Shaping a minibinder for the strands and loops of GldH

A patch of exposed β-strands asks two things of a binder: cover its aromatic and aliphatic side chains, and accommodate the charges and backbone groups of the loops around it. That is the problem posed by this site on GldH, a gliding motility lipoprotein from Flavobacteriales.

The target sequence is: MFRLKKSYFLLITLLLFSCGKPPVVQTLISNVDEVWWQDSALSVDVSILDTSNVYRVSFQLRHTSEYPYSNLFLFRYVLSETQTEYQDTVEITLSNGGSWIGKGIGALKTINLPYHQNGVKFPRPGNYRFVFYHGMRDEPLKGIKDLALVIDSENLIN

The starting design, a helical minibinder of 88 residues, is: GFLEELEAILEATGGDGRAAQRELFALFAAHRPAFLEMSEEERERERREVEAILRERMDPDDAAWALKRYDRGVRPPPEEEIRRLMGQ

Here is the predicted structure of the unmutated complex.
Amino acid sequence: MFRLKKSYFLLITLLLFSCGKPPVVQTLISNVDEVWWQDSALSVDVSILDTSNVYRVSFQLRHTSEYPYSNLFLFRYVLSETQTEYQDTVEITLSNGGSWIGKGIGALKTINLPYHQNGVKFPRPGNYRFVFYHGMRDEPLKGIKDLALVIDSENLIN
Amino acid sequence: GFLEELEAILEATGGDGRAAQRELFALFAAHRPAFLEMSEEERERERREVEAILRERMDPDDAAWALKRYDRGVRPPPEEEIRRLMGQ
Repeated sequence: MFRLKKSYFLLITLLLFSCGKPPVVQTLISNVDEVWWQDSALSVDVSILDTSNVYRVSFQLRHTSEYPYSNLFLFRYVLSETQTEYQDTVEITLSNGGSWIGKGIGALKTINLPYHQNGVKFPRPGNYRFVFYHGMRDEPLKGIKDLALVIDSENLIN
Repeated sequence: GFLEELEAILEATGGDGRAAQRELFALFAAHRPAFLEMSEEERERERREVEAILRERMDPDDAAWALKRYDRGVRPPPEEEIRRLMGQ
């Protein structure tokens, strides 16, 4: 019965503490301050200790209302000390129907995007560097303020 | 194949870099798994063929830009670049 003796209540409490860890939320920011050269890497470091965890990786992009395009191409890399662990090319949609998708009052708009569609595991403990280059024709690209990386552990969902 | 698709994109867009960029980047990204299976000699031969197509079909500035984007789309960063990025 759920109305438990004192010993069952203590056991249940201990199991919850043993199975649940606090969420690991890391928000790391790399700032291009509205002038982003094609060969300039925007990078964010992450330390991973527990490779048995599943992590949700996302990023936030802030741009000015003066950004001249509805999209942004990114070349993305995840590096370890020994190799490139992940690489892709993505197109970010920033406006739809003449309105910014990002939120914010005033000159800055913030858009939140998944890095991967699903949670991921890291292959080894250690330092990983997430690297971004822009793929736009502009040199430099203007109107991008900064990028934040957000990492959250899915292992706390029971 | 890949080179025929590249030529088709450039023909359809008149070789204009901004007009072609979405389809070029999608093509390069889709080609990456096949590129990674190649020997280094095959990769360099492909790169020379890509460069020749780009320079024939695009003005010089767009061709240079597109070749650089091909490199970023298919090739992992050079070992020297990795060391520099990780050593900062």

All structures and outcomes here are model predictions, and none has been checked by experiment. Each variant alters the working design, meaning the best binder so far, and is compared with it.

1. Q21F/W65R changes binder Gln21, which rests on target Phe73, and binder Trp65, which lies against target Arg137. The predicted binding call is a large loss. The model finds no reliable placement for this variant. An arginine beside Arg137 could be repulsive, though the two changes cannot be separated.

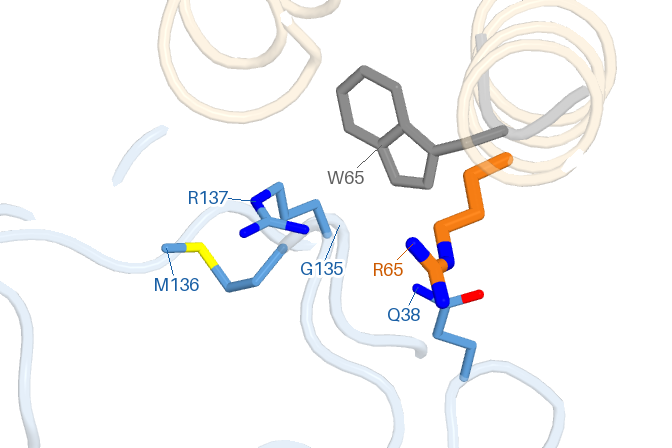
W65R near target Gln38, Gly135, Met136 and Arg137, with the old side chain gray, the new one orange and target residues blue. In every panel, a dashed line is a polar contact in that particular model; only those that persist from model to model count as bonds in the text.

2. E81D/Q88K alters binder Glu81 in helix 5, hydrogen-bonded to target Tyr133, and binder Gln88, which has no lasting contact. What the pair does, in the model, is reduce binding. Neither new residue holds on to the target, and binder Pro77 leaves target Thr84. Aspartate may be too short to reach the tyrosine, although the lysine could also contribute.

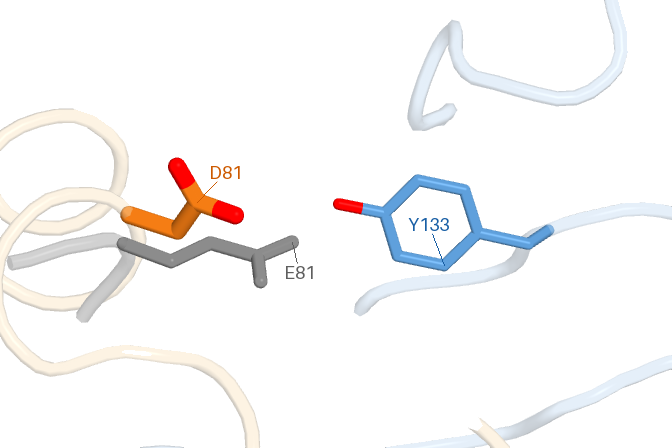
E81D beside target Tyr133.

3. R22Y/D61E replaces binder Arg22, salt-bridged to target Glu91, and binder Asp61, which grazes target Arg137. This form is predicted to perform about on a par with the working design, which stays. Tyr22 settles against target Asn71 and Phe73, while Glu61 remains marginal. The new packing may offset the lost salt bridge.

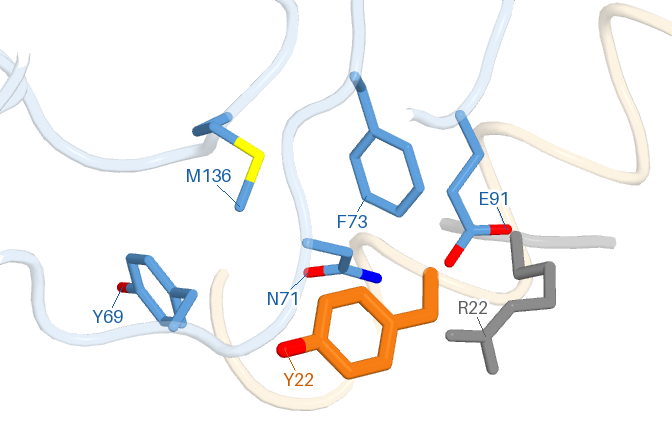
R22Y among target Tyr69, Asn71, Phe73, Glu91 and Met136.

4. R22N changes the same helix 2 arginine, the partner of target Glu91, on its own. Computed scoring places it above the working design, and it is carried forward. Asn22 hydrogen-bonds to target Asn71 and touches Phe73. Binder Gln21 trades Phe73 for the backbone of target Arg137, and binder Trp65 gains target Met136. Similar gains nearby accompanied Tyr22, so the hydrogen bond from the compact amide may be what sets asparagine apart.

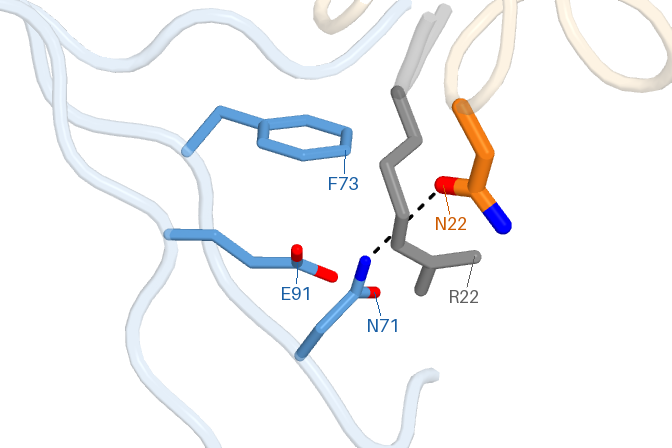
R22N with target Asn71, Phe73 and Glu91.

5. R32L swaps out a helix 2 arginine that hydrogen-bonds to target Gln87 in the working design. Per the model, it probably impairs recognition of the target. Leu32 finds no stable partner, presumably because it is shorter and has no polar group to offer the glutamine.

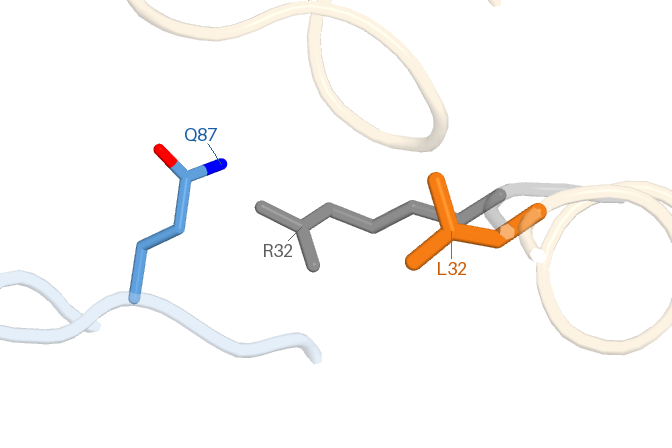
R32L beside target Gln87.

6. R18V replaces binder Arg18, which lies along target Arg137 and forms a salt bridge with Asp138. By the model's reckoning, this variant is a weaker binder than the working design. Val18 still touches Arg137 but loses Asp138, suggesting that a small branched side chain covers too little of this loop.

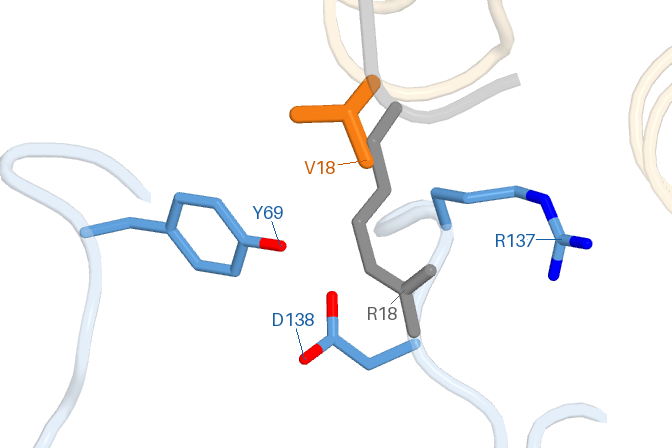
R18V with target Tyr69, Arg137 and Asp138.

7. W65L changes the helix 4 tryptophan, which packs against target Met136 and Arg137 and hydrogen-bonds to the Met136 backbone. The computed call is a large loss. Leu65 keeps only Arg137. Binder Lys68 and Arg69 gain hydrogen bonds, but binder Arg18, Gln21 and Asn22 all lose polar links to the target. The indole, with its broad face and NH donor, seems to seat the target loop in a way that also supports helix 2.

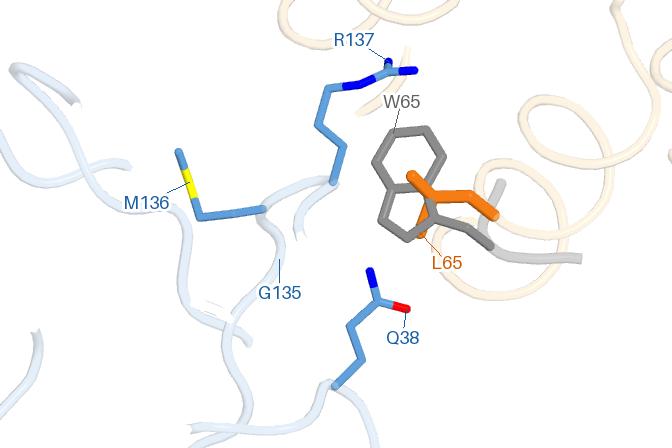
W65L against target Gln38, Gly135, Met136 and Arg137.

8. R69G/R72E replaces two helix 4 arginines. Binder Arg69 touches target Phe75 and hydrogen-bonds to the Gly135 backbone, while binder Arg72 spans target Phe75 and Tyr133 and bonds to Asp39 and the Gln38 backbone. The modelled effect is to reduce binding sharply, and no dependable complex emerges. Glycine removes packing and may loosen the helix, and glutamate would put a negative charge near Asp39. Either could be responsible.

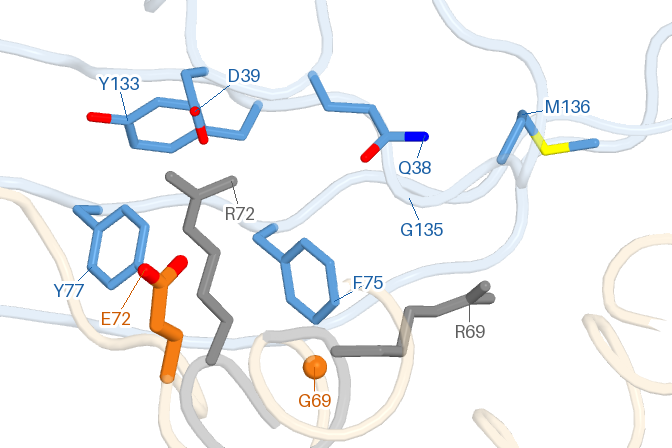
R69G/R72E laid onto the earlier design's pose, with target Gln38, Asp39, Phe75, Tyr77, Tyr133, Gly135 and Met136.

9. R18W/W65L changes binder Arg18, next to target Arg137 and Asp138, together with binder Trp65, on target Met136 and Arg137. This form is expected to perform far worse than the working design. Trp18 contacts target Tyr69 and Arg137, while Leu65 again retains only Arg137. W65L alone produces a large predicted drop, so this says little about Trp18 except that it offers no rescue.

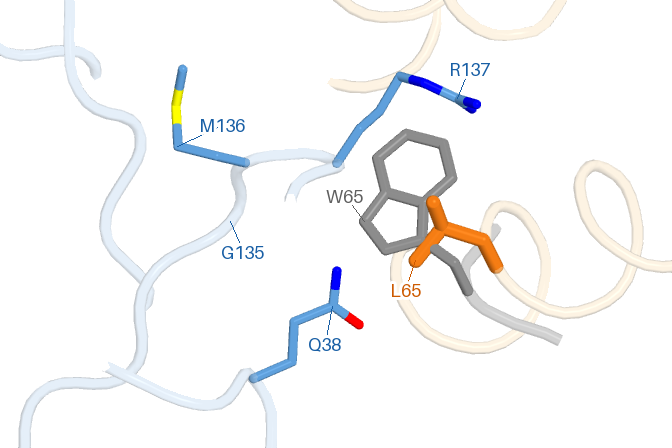
W65L, in the double variant, near target Gln38, Gly135, Met136 and Arg137.

10. G17A adds a methyl group to a helix 2 glycine that only brushes target Arg137. Scoring by the model puts it below the working design. Ala17 now packs against Arg137, while distant binder Ile82 loses target Thr82. These contacts do not readily explain the result.

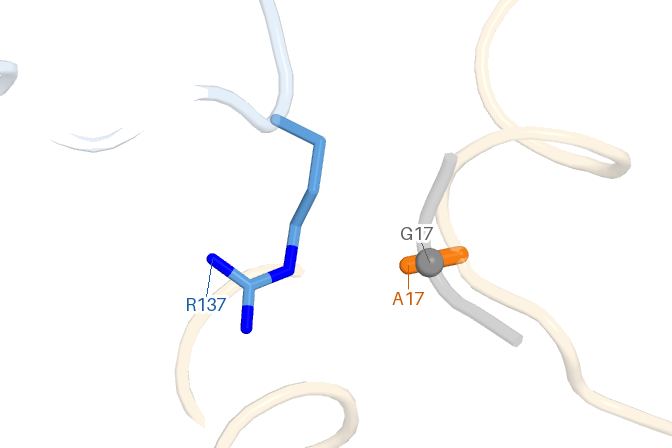
G17A beside target Arg137.

11. W65Y/L85F alters binder Trp65, on the target's Met136–Arg137 loop, and binder Leu85, which sits on target Leu79 and Val131 with its backbone bonded to Arg129. Per the model, the pair probably impairs recognition severely. The binding geometry is too uncertain to read. Tyrosine may not reproduce the indole's fit, and phenylalanine may crowd the strands, but neither is tested alone.

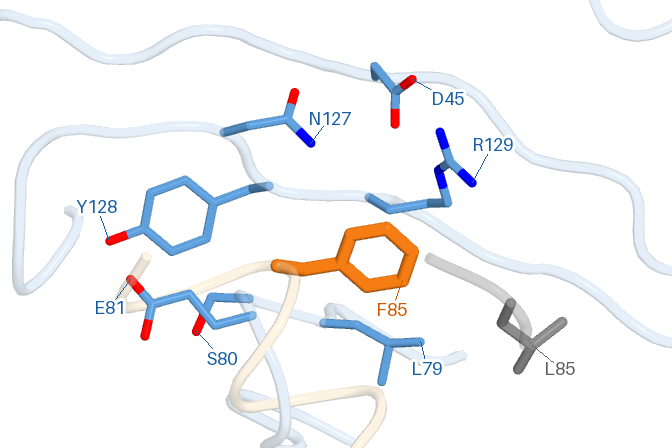
L85F laid onto the earlier design's pose, with target residues including Leu79, Ser80, Glu81 and Arg129.

12. W65Y/R75Q pairs the same change to binder Trp65 with one at binder Arg75, a loop residue whose backbone hydrogen-bonds to target Gln87. The model reckons this a much weaker binder than the working design, and again cannot place it with confidence. Glutamine could in principle keep a backbone bond, so suspicion falls on Tyr65, shared with the previous variant.

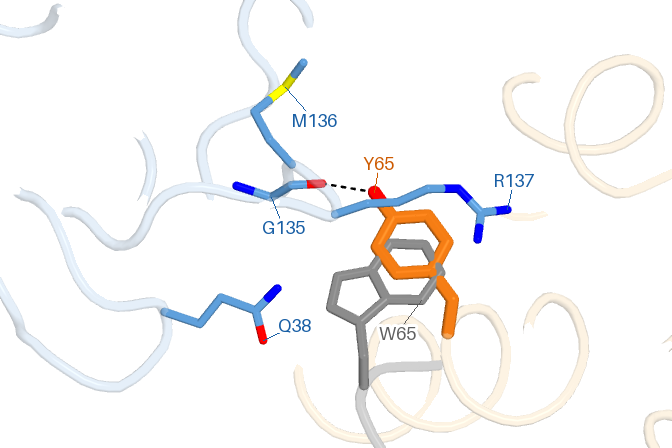
W65Y near target Gln38, Gly135, Met136 and Arg137.

13. R32K/R72E changes binder Arg32, the partner of target Gln87, and binder Arg72, which links target Gln38, Asp39, Phe75 and Tyr133. The predicted call is a large loss. Lys32 hardly reaches Gln87. Glu72 keeps Phe75 and makes a backbone bond to Gln87, but gives up Gln38, Asp39 and Tyr133. Charge reversal near Asp39 is a plausible cause, consistent with variant 8, though the lysine may share the blame.

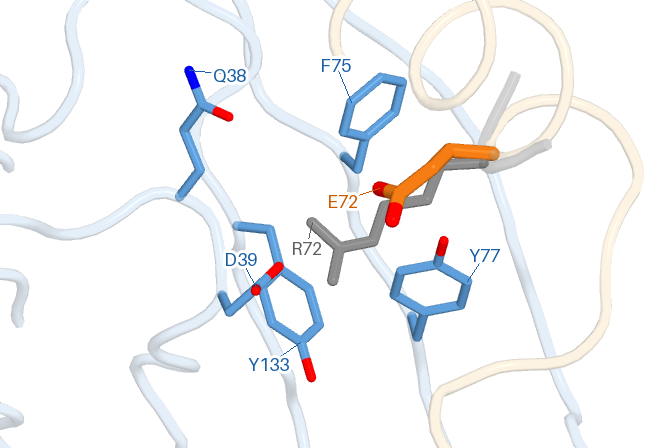
R72E among target Gln38, Asp39, Phe75, Tyr77 and Tyr133.

14. P77L replaces a proline in the binder loop before helix 5, where it rests on target Tyr77. What the change does, according to the model, is boost binding, and it joins the working design. Leu77 keeps Tyr77 and also reaches target Leu79. The longer nonpolar side chain likely buries more of this hydrophobic strand.

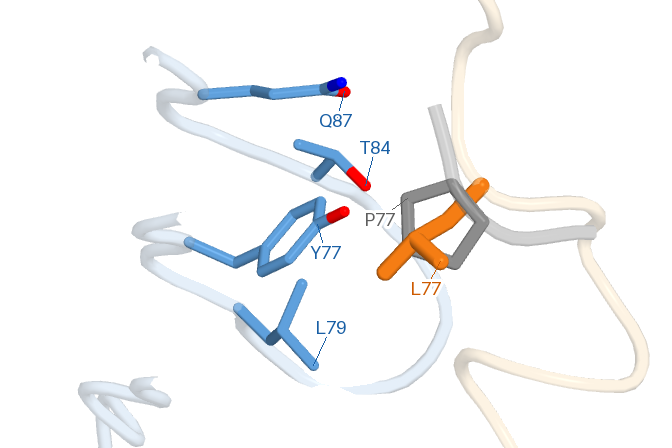
P77L with target Tyr77, Leu79, Thr84 and Gln87.

15. R18Y/R69M changes binder Arg18, on target Arg137 and Asp138, and binder Arg69, which touches target Phe75 and Gly135 and here bonds to the His134 backbone. This form is predicted to perform better than the working design, and both changes are kept. Tyr18 lies against Arg137 and Asp138, Met69 contacts Phe75, and binder Lys68 gains a hydrogen bond to target Gln38. Tyrosine has the reach that valine lacked, methionine suits an aromatic neighbour, and less positive charge near Arg137 may help. Neither change can claim the credit alone.

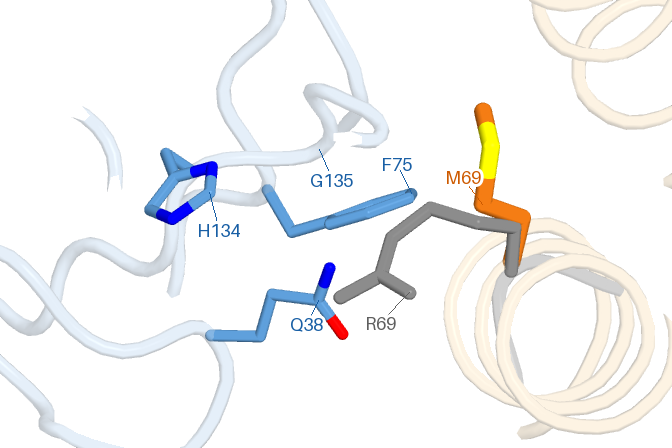
R69M with target Gln38, Phe75, His134 and Gly135.

16. M69Q puts an amide in place of binder Met69, which sits on target Phe75. Computed scoring places it roughly level with the working design, so methionine stays. Gln69 keeps Phe75 and adds packing and a backbone hydrogen bond at target Gly135. That bond may only repay the cost of burying a polar group.

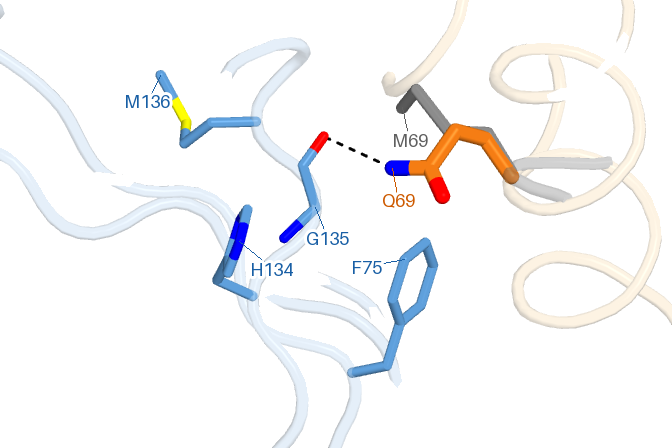
M69Q with target Phe75, His134, Gly135 and Met136.

The best design overall is variant 15, carrying R18Y/R22N/R69M/P77L. It is predicted to bind far better than the starting design, with a confidently modelled interface.

Its sequence is: GFLEELEAILEATGGDGYAAQNELFALFAAHRPAFLEMSEEERERERREVEAILRERMDPDDAAWALKMYDRGVRPLPEEEIRRLMGQ

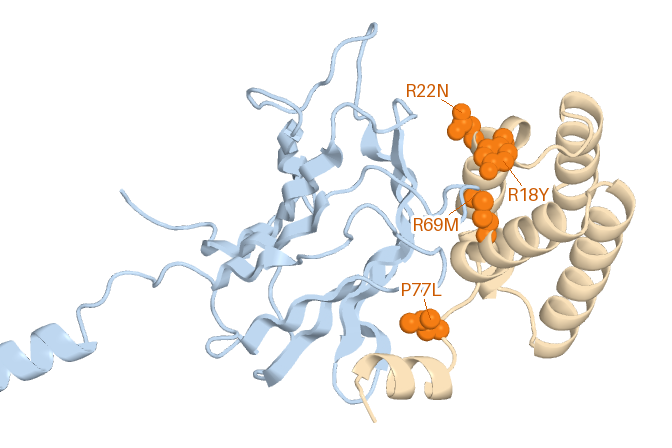
The final complex, with the target pale blue, the binder pale orange and side chains that differ from the start as orange spheres.

So what does GldH want? The predictions favor tryptophan at binder position 65, against target Met136 and Arg137, and arginine at 72, between target Asp39 and the Phe75 and Tyr133 rings. On helix 2, they favor asparagine at 22 to meet target Asn71, arginine at 32 for Gln87, and glycine at 17. Position 18 appears to need reach along the Arg137–Asp138 loop, with tyrosine doing well alongside Met69.

Over the strands, the predictions favor leucine at binder position 77 and accept methionine or glutamine at 69. Binder Phe25, Leu85 and Met86 supply further nonpolar cover, though none is varied alone. The things to avoid, on this computed evidence, are replacing Trp65, shrinking the side chain at 18 or 32, and probably placing an acid at 72 or shortening Glu81.